# Antibody Fv variants against an Endozoicomonas nucleotidyltransferase family protein

Target, a nucleotidyltransferase family protein from unclassified Endozoicomonas (possibly one domain): MPKLTMNELREYRVSIIRIVESYHCSNPGVFGSLARNGYIDEGNDIDILVESTDQTTLFDIGNIECDLKDLLNIPVDVVARESIYEPYRKQIEQDIRVL

Starting Fv, numbered sequentially along each chain: VH: DVQLQESGPSLVKPSQTLSLTCSVTGDSITNSFWSWIRKFPGNRLEYMGFVFYSGSAEYNPSLKSRISITRDTSKNQYYLDLNSVTTEDTATYYCANGSRDYWGQGTLVTVSA VL: DIVLTQSPATLSVTPGNSVSLSCRASQSIEELLHWYQQKSHESPRLLIKYDNERESGIPSRFSGSGSGTDFTLSINSVETEDFGMYFCQQSDDIPYTFGGGTKLEIK

Computed backbone of the complex, before any changes:
């Protein structure tokens, strides 16, 4: 059994958006294996892209990661769009599924 | 093999708090979110709310001032408290898992003086 | 709140014939629409999740289609065990809401 599917994650949408917006970010989107395959297995992380502002700090990103892990009981990696590691930008932008 | 079982009183007086327990076997409540849903006389279903692993909950706004959904991961149980009940809260109460493929059998709660 | 309007309210069918049940949402809910069967004195039974994903153990005569605002549950060759209430439910926004139901009865 998969640990989580994309459709299951969408049922957390309201709570995910609320968390993201409470830390000066917006427009969470899913990328990585969950977005490409529609599921993740045990041991995989959930990859979330957020839009940030000039007021967003690294503490905000860390707090989003912690609060999403607490919500989902699955590790979450959060990346701000301007912080995407450039070799991966094209793939991430092709894979993204906006919540 | 997931099973859910509601327990609690079948009769509650107006103005009191309705308290129900859902006991879950065959799965850990840490793997999903967990819901309370009720069915009124006349076949109307209402989604009351749900609780996540973290203990955070989302509530139907029509109930927000009166409802609390909590969980105890060590007992593998989650709970409904509905305050200040009236006869309009008479319904069959169901617990269900997040994907709603498993439901308890339902428990009829009558609110009557 | 997102309103789900189910039609018809009652549908009479002879076993062996096929039927379609409609659920219309007051705004787009993408594919976040689920279908349940409920017989008298039983708990709801999930049939179709996320518009068209048949739940494990549900006979293939049940199928879901549609998207956005207009959704259909189809039952090919209705069997006597299929009679009862059918509800749609959306999980796109809080509160999650149910439709008013369609009663499927023997003609």
């Amino acid at each position: 059994m998969p640990k989580l599917t994309m459709n299951e994650l969408r049922e957390y949408r309201v709570s995910i958006i609320r968390i993201v917006e409470s830390y000066h970010c917006s427009n969470p989107g899913v990328f990585g294996s969950l977005a490409r395959n529609g599921y993740i297995d045990e041991g995989n992380d959930i990859d979330i892209l957020v839009e940030s502002t000039d007021q967003t700090t690294l503490f905000d990103i860390g707090n989003i990661e912690c609060d999403l892990k607490d919500l989902l009981n699955i590790p979450v990696d959060v990346v701000a769009r301007e912080s995407i590691y450039e070799p991966y930008r094209k793939q991430i932008e092709q894979d993204i599924r906006v919540l | 093999d997931v099973q859910l079982q509601e327990s609690g009183p079948s009769l509650v007086k107006p103005s009191q708090t309705l308290s129900l327990t859902c006991s879950v076997t065959g799965d850990s409540i840490t793997n999903s979110f967990w819901s309370w849903i009720r069915k009124f006389p006349g076949n109307r279903l209402e989604y009351m709310g749900f609780v996540f692993y973290s203990g955070s909950a989302e509530y139907n706004p029509s109930l927000k001032s009166r409802i609390s959904i909590t969980r105890d991961t060590s007992k593998n149980q989650y709970y409904l408290d509905l305050n200040s009940v009236t006869t309009e809260d008479t319904a069959t109460y169901y617990c269900a898992n997040g994907s709603r493929d498993y439901w308890g059998q339902g428990t009829l709660v009558t609110v009557s003086a | 709140d997102i309103v789900l309007t189910q039609s018809p309210a009652t549908l009479s069918v002879t076993p062996g014939n096929s039927v379609s049940l409609s659920c219309r949402a007051s705004q787009s809910i993408e594919e976040l629409l689920h279908w349940y069967q409920q017989k008298s004195h039983e708990s709801p039974r999930l049939l179709i999740k996320y518009d068209n994903e048949r739940e494990s153990g549900i006979p293939s005569r049940f199928s879901g289609s549609g998207s956005g605002t207009d959704f259909t549950l189809s039952i090919n060759s209705v069997e006597t065990e299929d009679f009862g209430m059918y509800f749609c439910q959306q999980s796109d926004d809080i509160p999650y809401t149910f439709g008013g139901g369609t009663k499927l009865e023997i003609k």

All structures and effects of sequence changes were computed rather than measured.

## Heavy F33L and light H34R

This candidate scored far below the starting design, which remained the baseline. Heavy F33 in CDR-H1 had packed against target E11 and Y12, while light H34 in CDR-L1 had only grazed target E11. The variant could not be placed reliably, so the effects of the smaller leucine and the long, charged arginine remained unresolved.

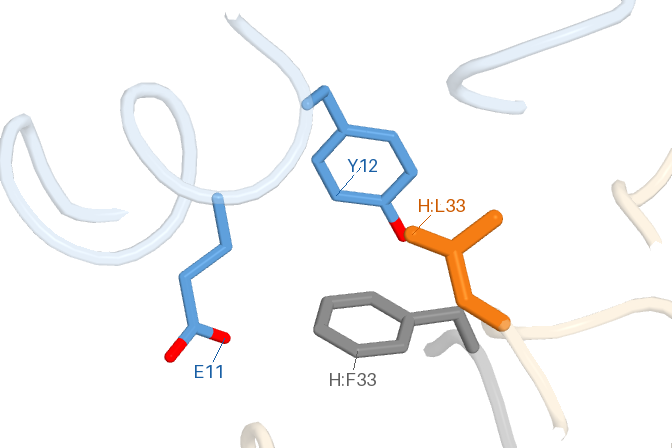
Heavy F33L beside target E11 and Y12, with the old side chain gray, the new one orange and target residues blue. Here and below, any dashes link polar atoms that lie close in one sampled model; the discussion ignores those that don't recur across predictions.

## Heavy Y53D, heavy S54Q and light D93S

Predicted affinity was essentially unchanged, and the baseline was kept. In CDR-H2, heavy D53 gave up the tyrosine's packing on target D70 and N73. Heavy Q54 lost the serine's backbone hydrogen bond to target D70 but packed against both D70 and L71. Light S93 shed a marginal contact with target V14, and light Y50 gained one with target E8. The gains may have offset the losses.

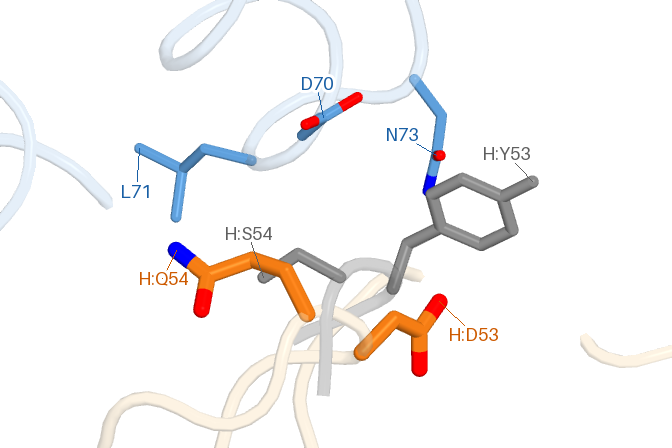
Heavy S54Q and Y53D with target D70, L71 and N73.

## Heavy R100H and light Y50S

A large reduction in affinity was expected from this pair. Heavy R100 in CDR-H3 had formed a salt bridge with target E11, and light Y50 in CDR-L2 had hydrogen-bonded to that glutamate while packing on it and target N7. No dependable pose emerged, but a mostly neutral histidine and a short serine would plausibly leave the carboxylate short of partners.

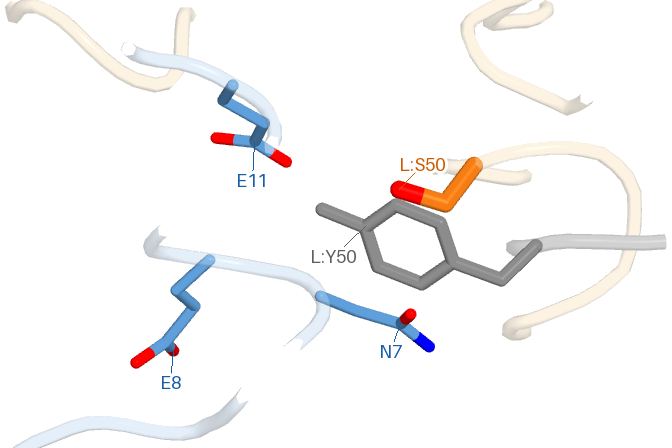
Light Y50S near target N7, E8 and E11.

## Light Y50H and light E53F

The candidate scored well below the baseline. Histidine kept a ring at light 50 but lacked the reach of the hydroxyl that had bonded to target E11. Phenylalanine replaced a CDR-L2 glutamate in slight contact with target N7. The modelled complex was too uncertain to interpret, although losing light Y50 was a feature shared with the preceding candidate.

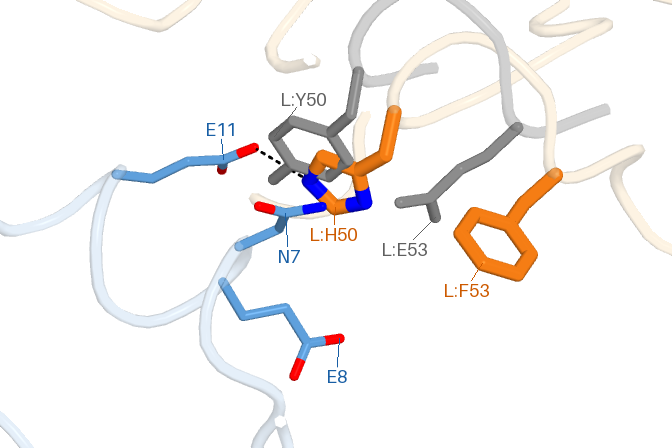
Light Y50H and E53F alongside target N7, E8 and E11.

## Heavy Y53P and light E30D

These replacements were expected to enhance affinity and became the new baseline. Heavy P53 packed against target L71 and N73, where tyrosine had met D70 and N73. Proline's compact, nonpolar ring may have suited the leucine at this helix end, or restrained CDR-H2. Light D30 in CDR-L1 preserved the salt bridge to target R10 with a shorter side chain. Neither replacement was tested alone.

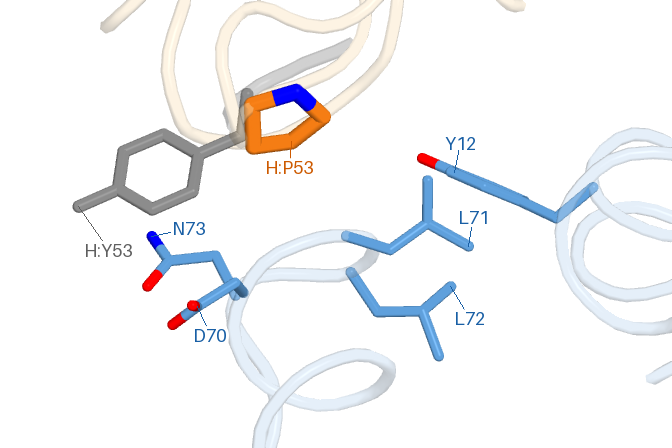
Heavy Y53P among target Y12, D70, L71, L72 and N73.

## Heavy N31K and heavy S54I

This pair scored below the baseline. Heavy K31 in CDR-H1 merely exchanged a faint contact with target N73 for one with Y12. Heavy I54 still packed on target D70 but lost the backbone hydrogen bond. Heavy P53 also left target L71 and N73, and heavy T30 lost its bond to N73. Despite added packing elsewhere, this suggested loosening at the helix end, perhaps because branched isoleucine fitted the loop poorly.

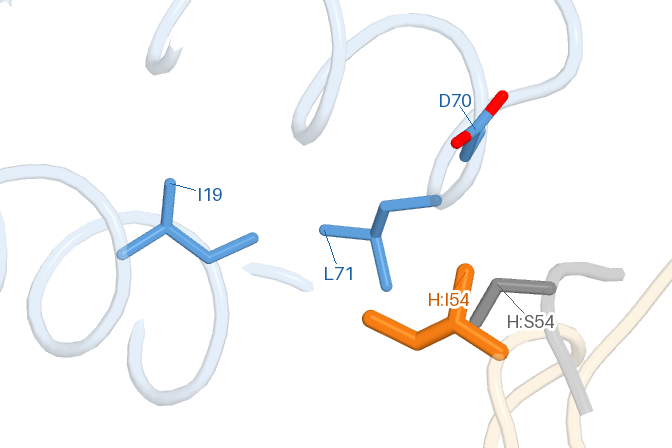
Heavy S54I with target I19, D70 and L71.

## Heavy S54I and light S91H

Affinity was predicted to fall sharply. Heavy I54 again lacked the backbone bond to target D70. In CDR-L3, light S91 had hydrogen-bonded to the target E11 side chain, whereas the bulkier histidine bonded to its backbone and also packed on Y12. Light H34 gained a bond to target E11, but heavy F33 lost its packing there and heavy P53 left target N73. Crowding may have rearranged the site around the glutamate.

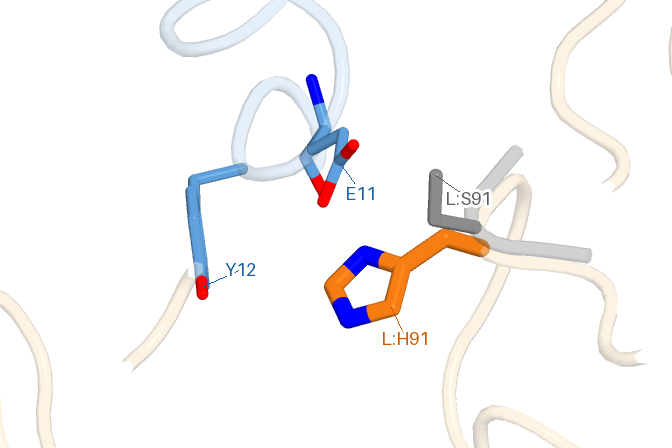
Light S91H next to target E11 and Y12.

## Heavy E58Y and heavy R100N

The variant scored far below the baseline. Heavy E58 in CDR-H2 had hydrogen-bonded to target S15 and paired with R18, while heavy R100 had paired with target E11. Neutral tyrosine and asparagine could sustain neither salt bridge, a likely explanation, though the predicted pose was too unreliable to confirm it.

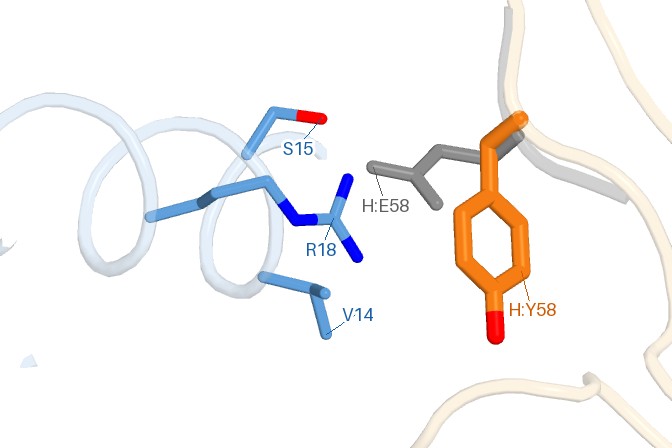
Heavy E58Y, overlaid on the baseline pose, with target V14, S15 and R18.

## Heavy S54Y and light D92S

Together these were expected to reduce affinity substantially. Heavy Y54 packed on target D70 and N73 and hydrogen-bonded to N73, but lost the backbone bond to D70. Light S92 in CDR-L3 kept a backbone bond to target R13 while giving up the aspartate's salt bridge to R10. Light S91 stopped packing on target E11, and light Y50 and E53 gained bonds to target N7. This mixed exchange did not clearly explain so large a drop.

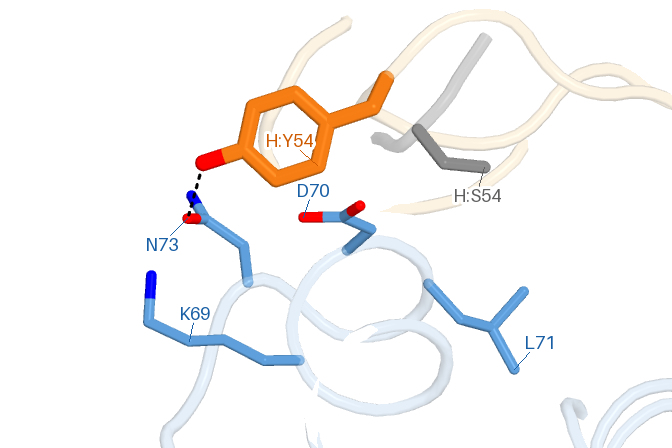
Heavy S54Y near target K69, D70, L71 and N73.

## Heavy F33L, light S91G and light D93E

The score fell far below that of the baseline. Heavy L33 retained packing on target E11 and Y12, and light E93 remained peripheral. Light G91, lacking a hydroxyl, lost both the hydrogen bond and the packing at target E11. Heavy T30 and P53 also disengaged from target N73. As with histidine at light 91, the result suggested that a small polar side chain suited this position.

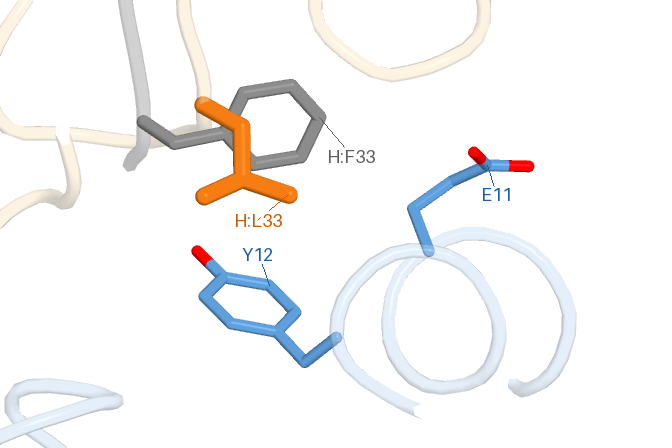
Heavy F33L against target E11 and Y12.

## Heavy N31R, heavy F33R and heavy P53Y

This combination was expected to reduce affinity. Heavy R31 found no stable partner, while heavy R33 formed a salt bridge with target E11 and still packed on Y12. Restoring tyrosine at heavy 53 removed the contact with target L71, and the backbone bonds from heavy T30 to target N73 and heavy S54 to target D70 disappeared. The added charge pairing apparently did not compensate for a looser hold on the helix end.

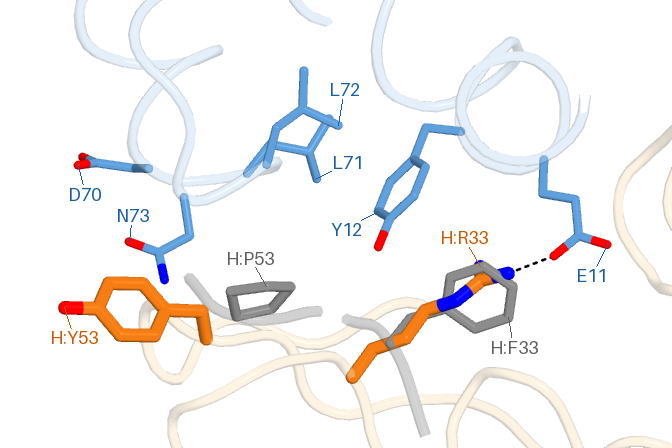
Heavy P53Y and F33R with target E11, Y12, D70, L71 and N73.

## Heavy F50N and light H34I

Although both sites had little direct contact, the candidate scored below the baseline. Neither residue at heavy 50 in CDR-H2 engaged the target steadily, and light I34 lost the histidine's slight contact with target E11. However, light Y96 lost both hydrogen bonds to target E11, and heavy E58 lost its salt bridge to target R18. The replaced residues may have helped position these neighbors.

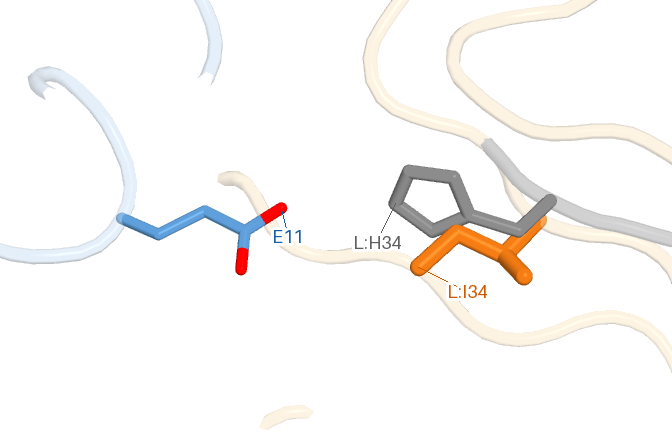
Light H34I beside target E11.

## Heavy E58R, light D30K and light D93S

Predicted affinity dropped steeply. Heavy E58 and light D30 had formed salt bridges with target R18 and R10, respectively, so both charge reversals put a positive side chain where an arginine's partner had been. Repulsion was a reasonable inference, although no trustworthy pose was obtained. Light D93S removed only marginal contacts and had appeared earlier in a candidate with no net change.

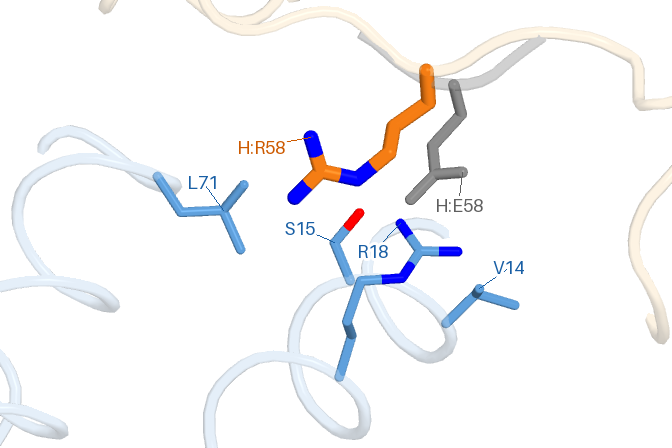
Heavy E58R, superimposed on the baseline pose, with target V14, S15, R18 and L71.

## Heavy S54N, light D92N and light I94Y

This candidate scored above the baseline and replaced it. Heavy N54 kept the backbone bond to target D70 and added packing on L71, while heavy P53 reached target L72. In CDR-L3, light Y94 retained the isoleucine's packing on target V14 and added hydrogen bonds to S15 and the E11 backbone. These gains seemingly outweighed the loss of heavy E58's bond to target S15 and of light D92's bonds to target R10 and R13.

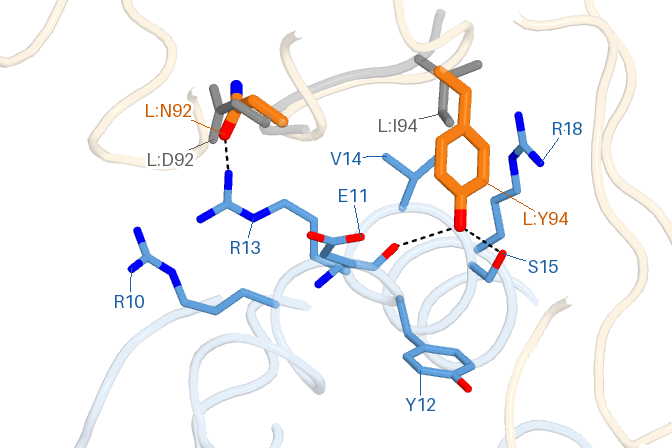
Light I94Y and D92N with target R10, E11, R13, V14 and S15.

## Heavy F52Y and light L32F

These two replacements were expected to reduce affinity markedly. Heavy Y52 in CDR-H2 kept the phenylalanine's packing on target Y12, S15 and L71 and added a hydrogen bond to S15. Light F32 in CDR-L1 packed on target R13 instead of R10. Meanwhile, light Y50 lost its packing on target E11, heavy P53 on target L72, and heavy N54 on target L71. The extra bulk may have shifted the Fv, forming new contacts at the expense of better ones.

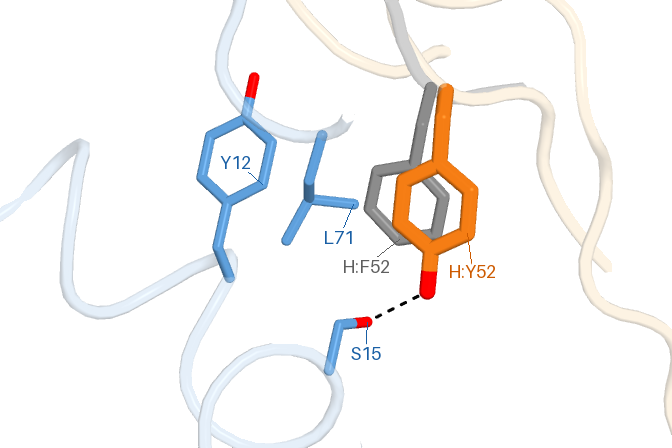
Heavy F52Y among target Y12, S15 and L71.

## Heavy S32R and light N92Y

The pair was expected to enhance affinity and was carried forward. Heavy S32 in CDR-H1 had only brushed target Y12. Arginine reached farther, forming a salt bridge with target E8, bonding to the K3 backbone and packing on L4. Light Y92 replaced the asparagine's faint contacts with packing on target R13 and a backbone hydrogen bond to it. Both probably put underused positions to work, though their contributions were not separated.

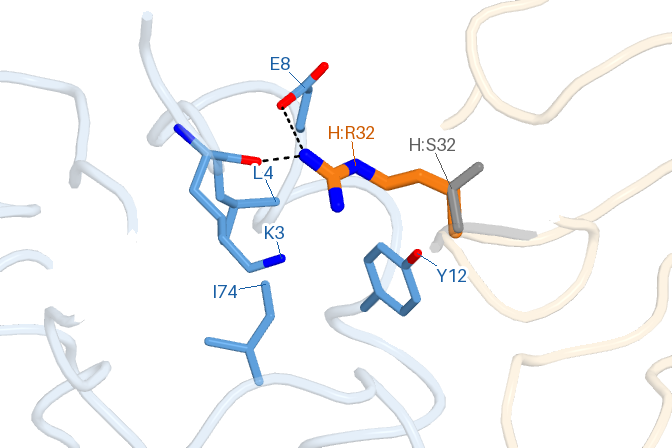
Heavy S32R with target K3, L4, E8, Y12 and I74.

## The resulting design

The best design scored far above the start and had a confidently predicted interface. It differed by heavy S32R, Y53P and S54N and light E30D, D92Y and I94Y.

Final sequence: VH: DVQLQESGPSLVKPSQTLSLTCSVTGDSITNRFWSWIRKFPGNRLEYMGFVFPNGSAEYNPSLKSRISITRDTSKNQYYLDLNSVTTEDTATYYCANGSRDYWGQGTLVTVSA VL: DIVLTQSPATLSVTPGNSVSLSCRASQSIDELLHWYQQKSHESPRLLIKYDNERESGIPSRFSGSGSGTDFTLSINSVETEDFGMYFCQQSYDYPYTFGGGTKLEIK

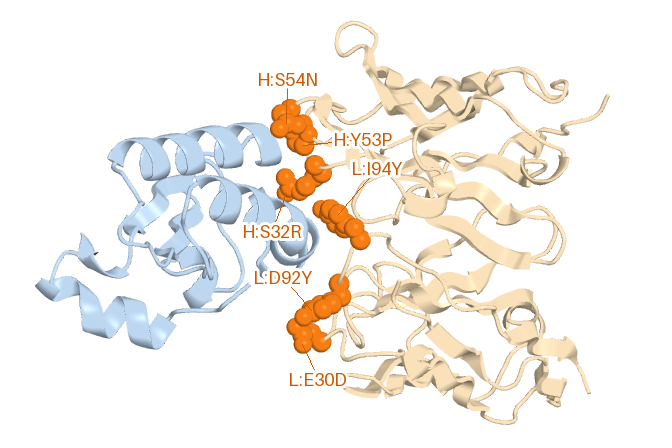
The final complex, with the target pale blue, the binder pale orange and side chains that differ from the start as orange spheres.

## What the predictions favored

Because replacements were always combined, preferences at single positions remained inferences. The interface centered on target E11. The predictions favored surrounding it with a positive charge at heavy R100, hydrogen-bond donors at light H34, Y50, S91 and Y96, and aromatic packing from heavy F33.

Target R10 and R18 suited acidic partners, supplied in the final model by light E31 and heavy E58. Target E8 and the adjacent strand suited a long, positive side chain at heavy 32. Tyrosines at light 92 and 94 combined packing with hydrogen bonding along target R13 to S15.

At target D70 to N73, the predictions favored phenylalanine at heavy 52, proline at heavy 53 and a small polar residue at heavy 54, with backbone bonds from heavy T30 and N54.

The changes to avoid were those found in lower-scoring candidates: removing partners of target E11, reversing charges opposite the target arginines, placing isoleucine or tyrosine at heavy 54, enlarging heavy F52 and light L32 together, and replacing apparent supporting residues such as heavy F50. A new hydrogen bond or salt bridge often brought no predicted gain when established contacts were lost alongside it.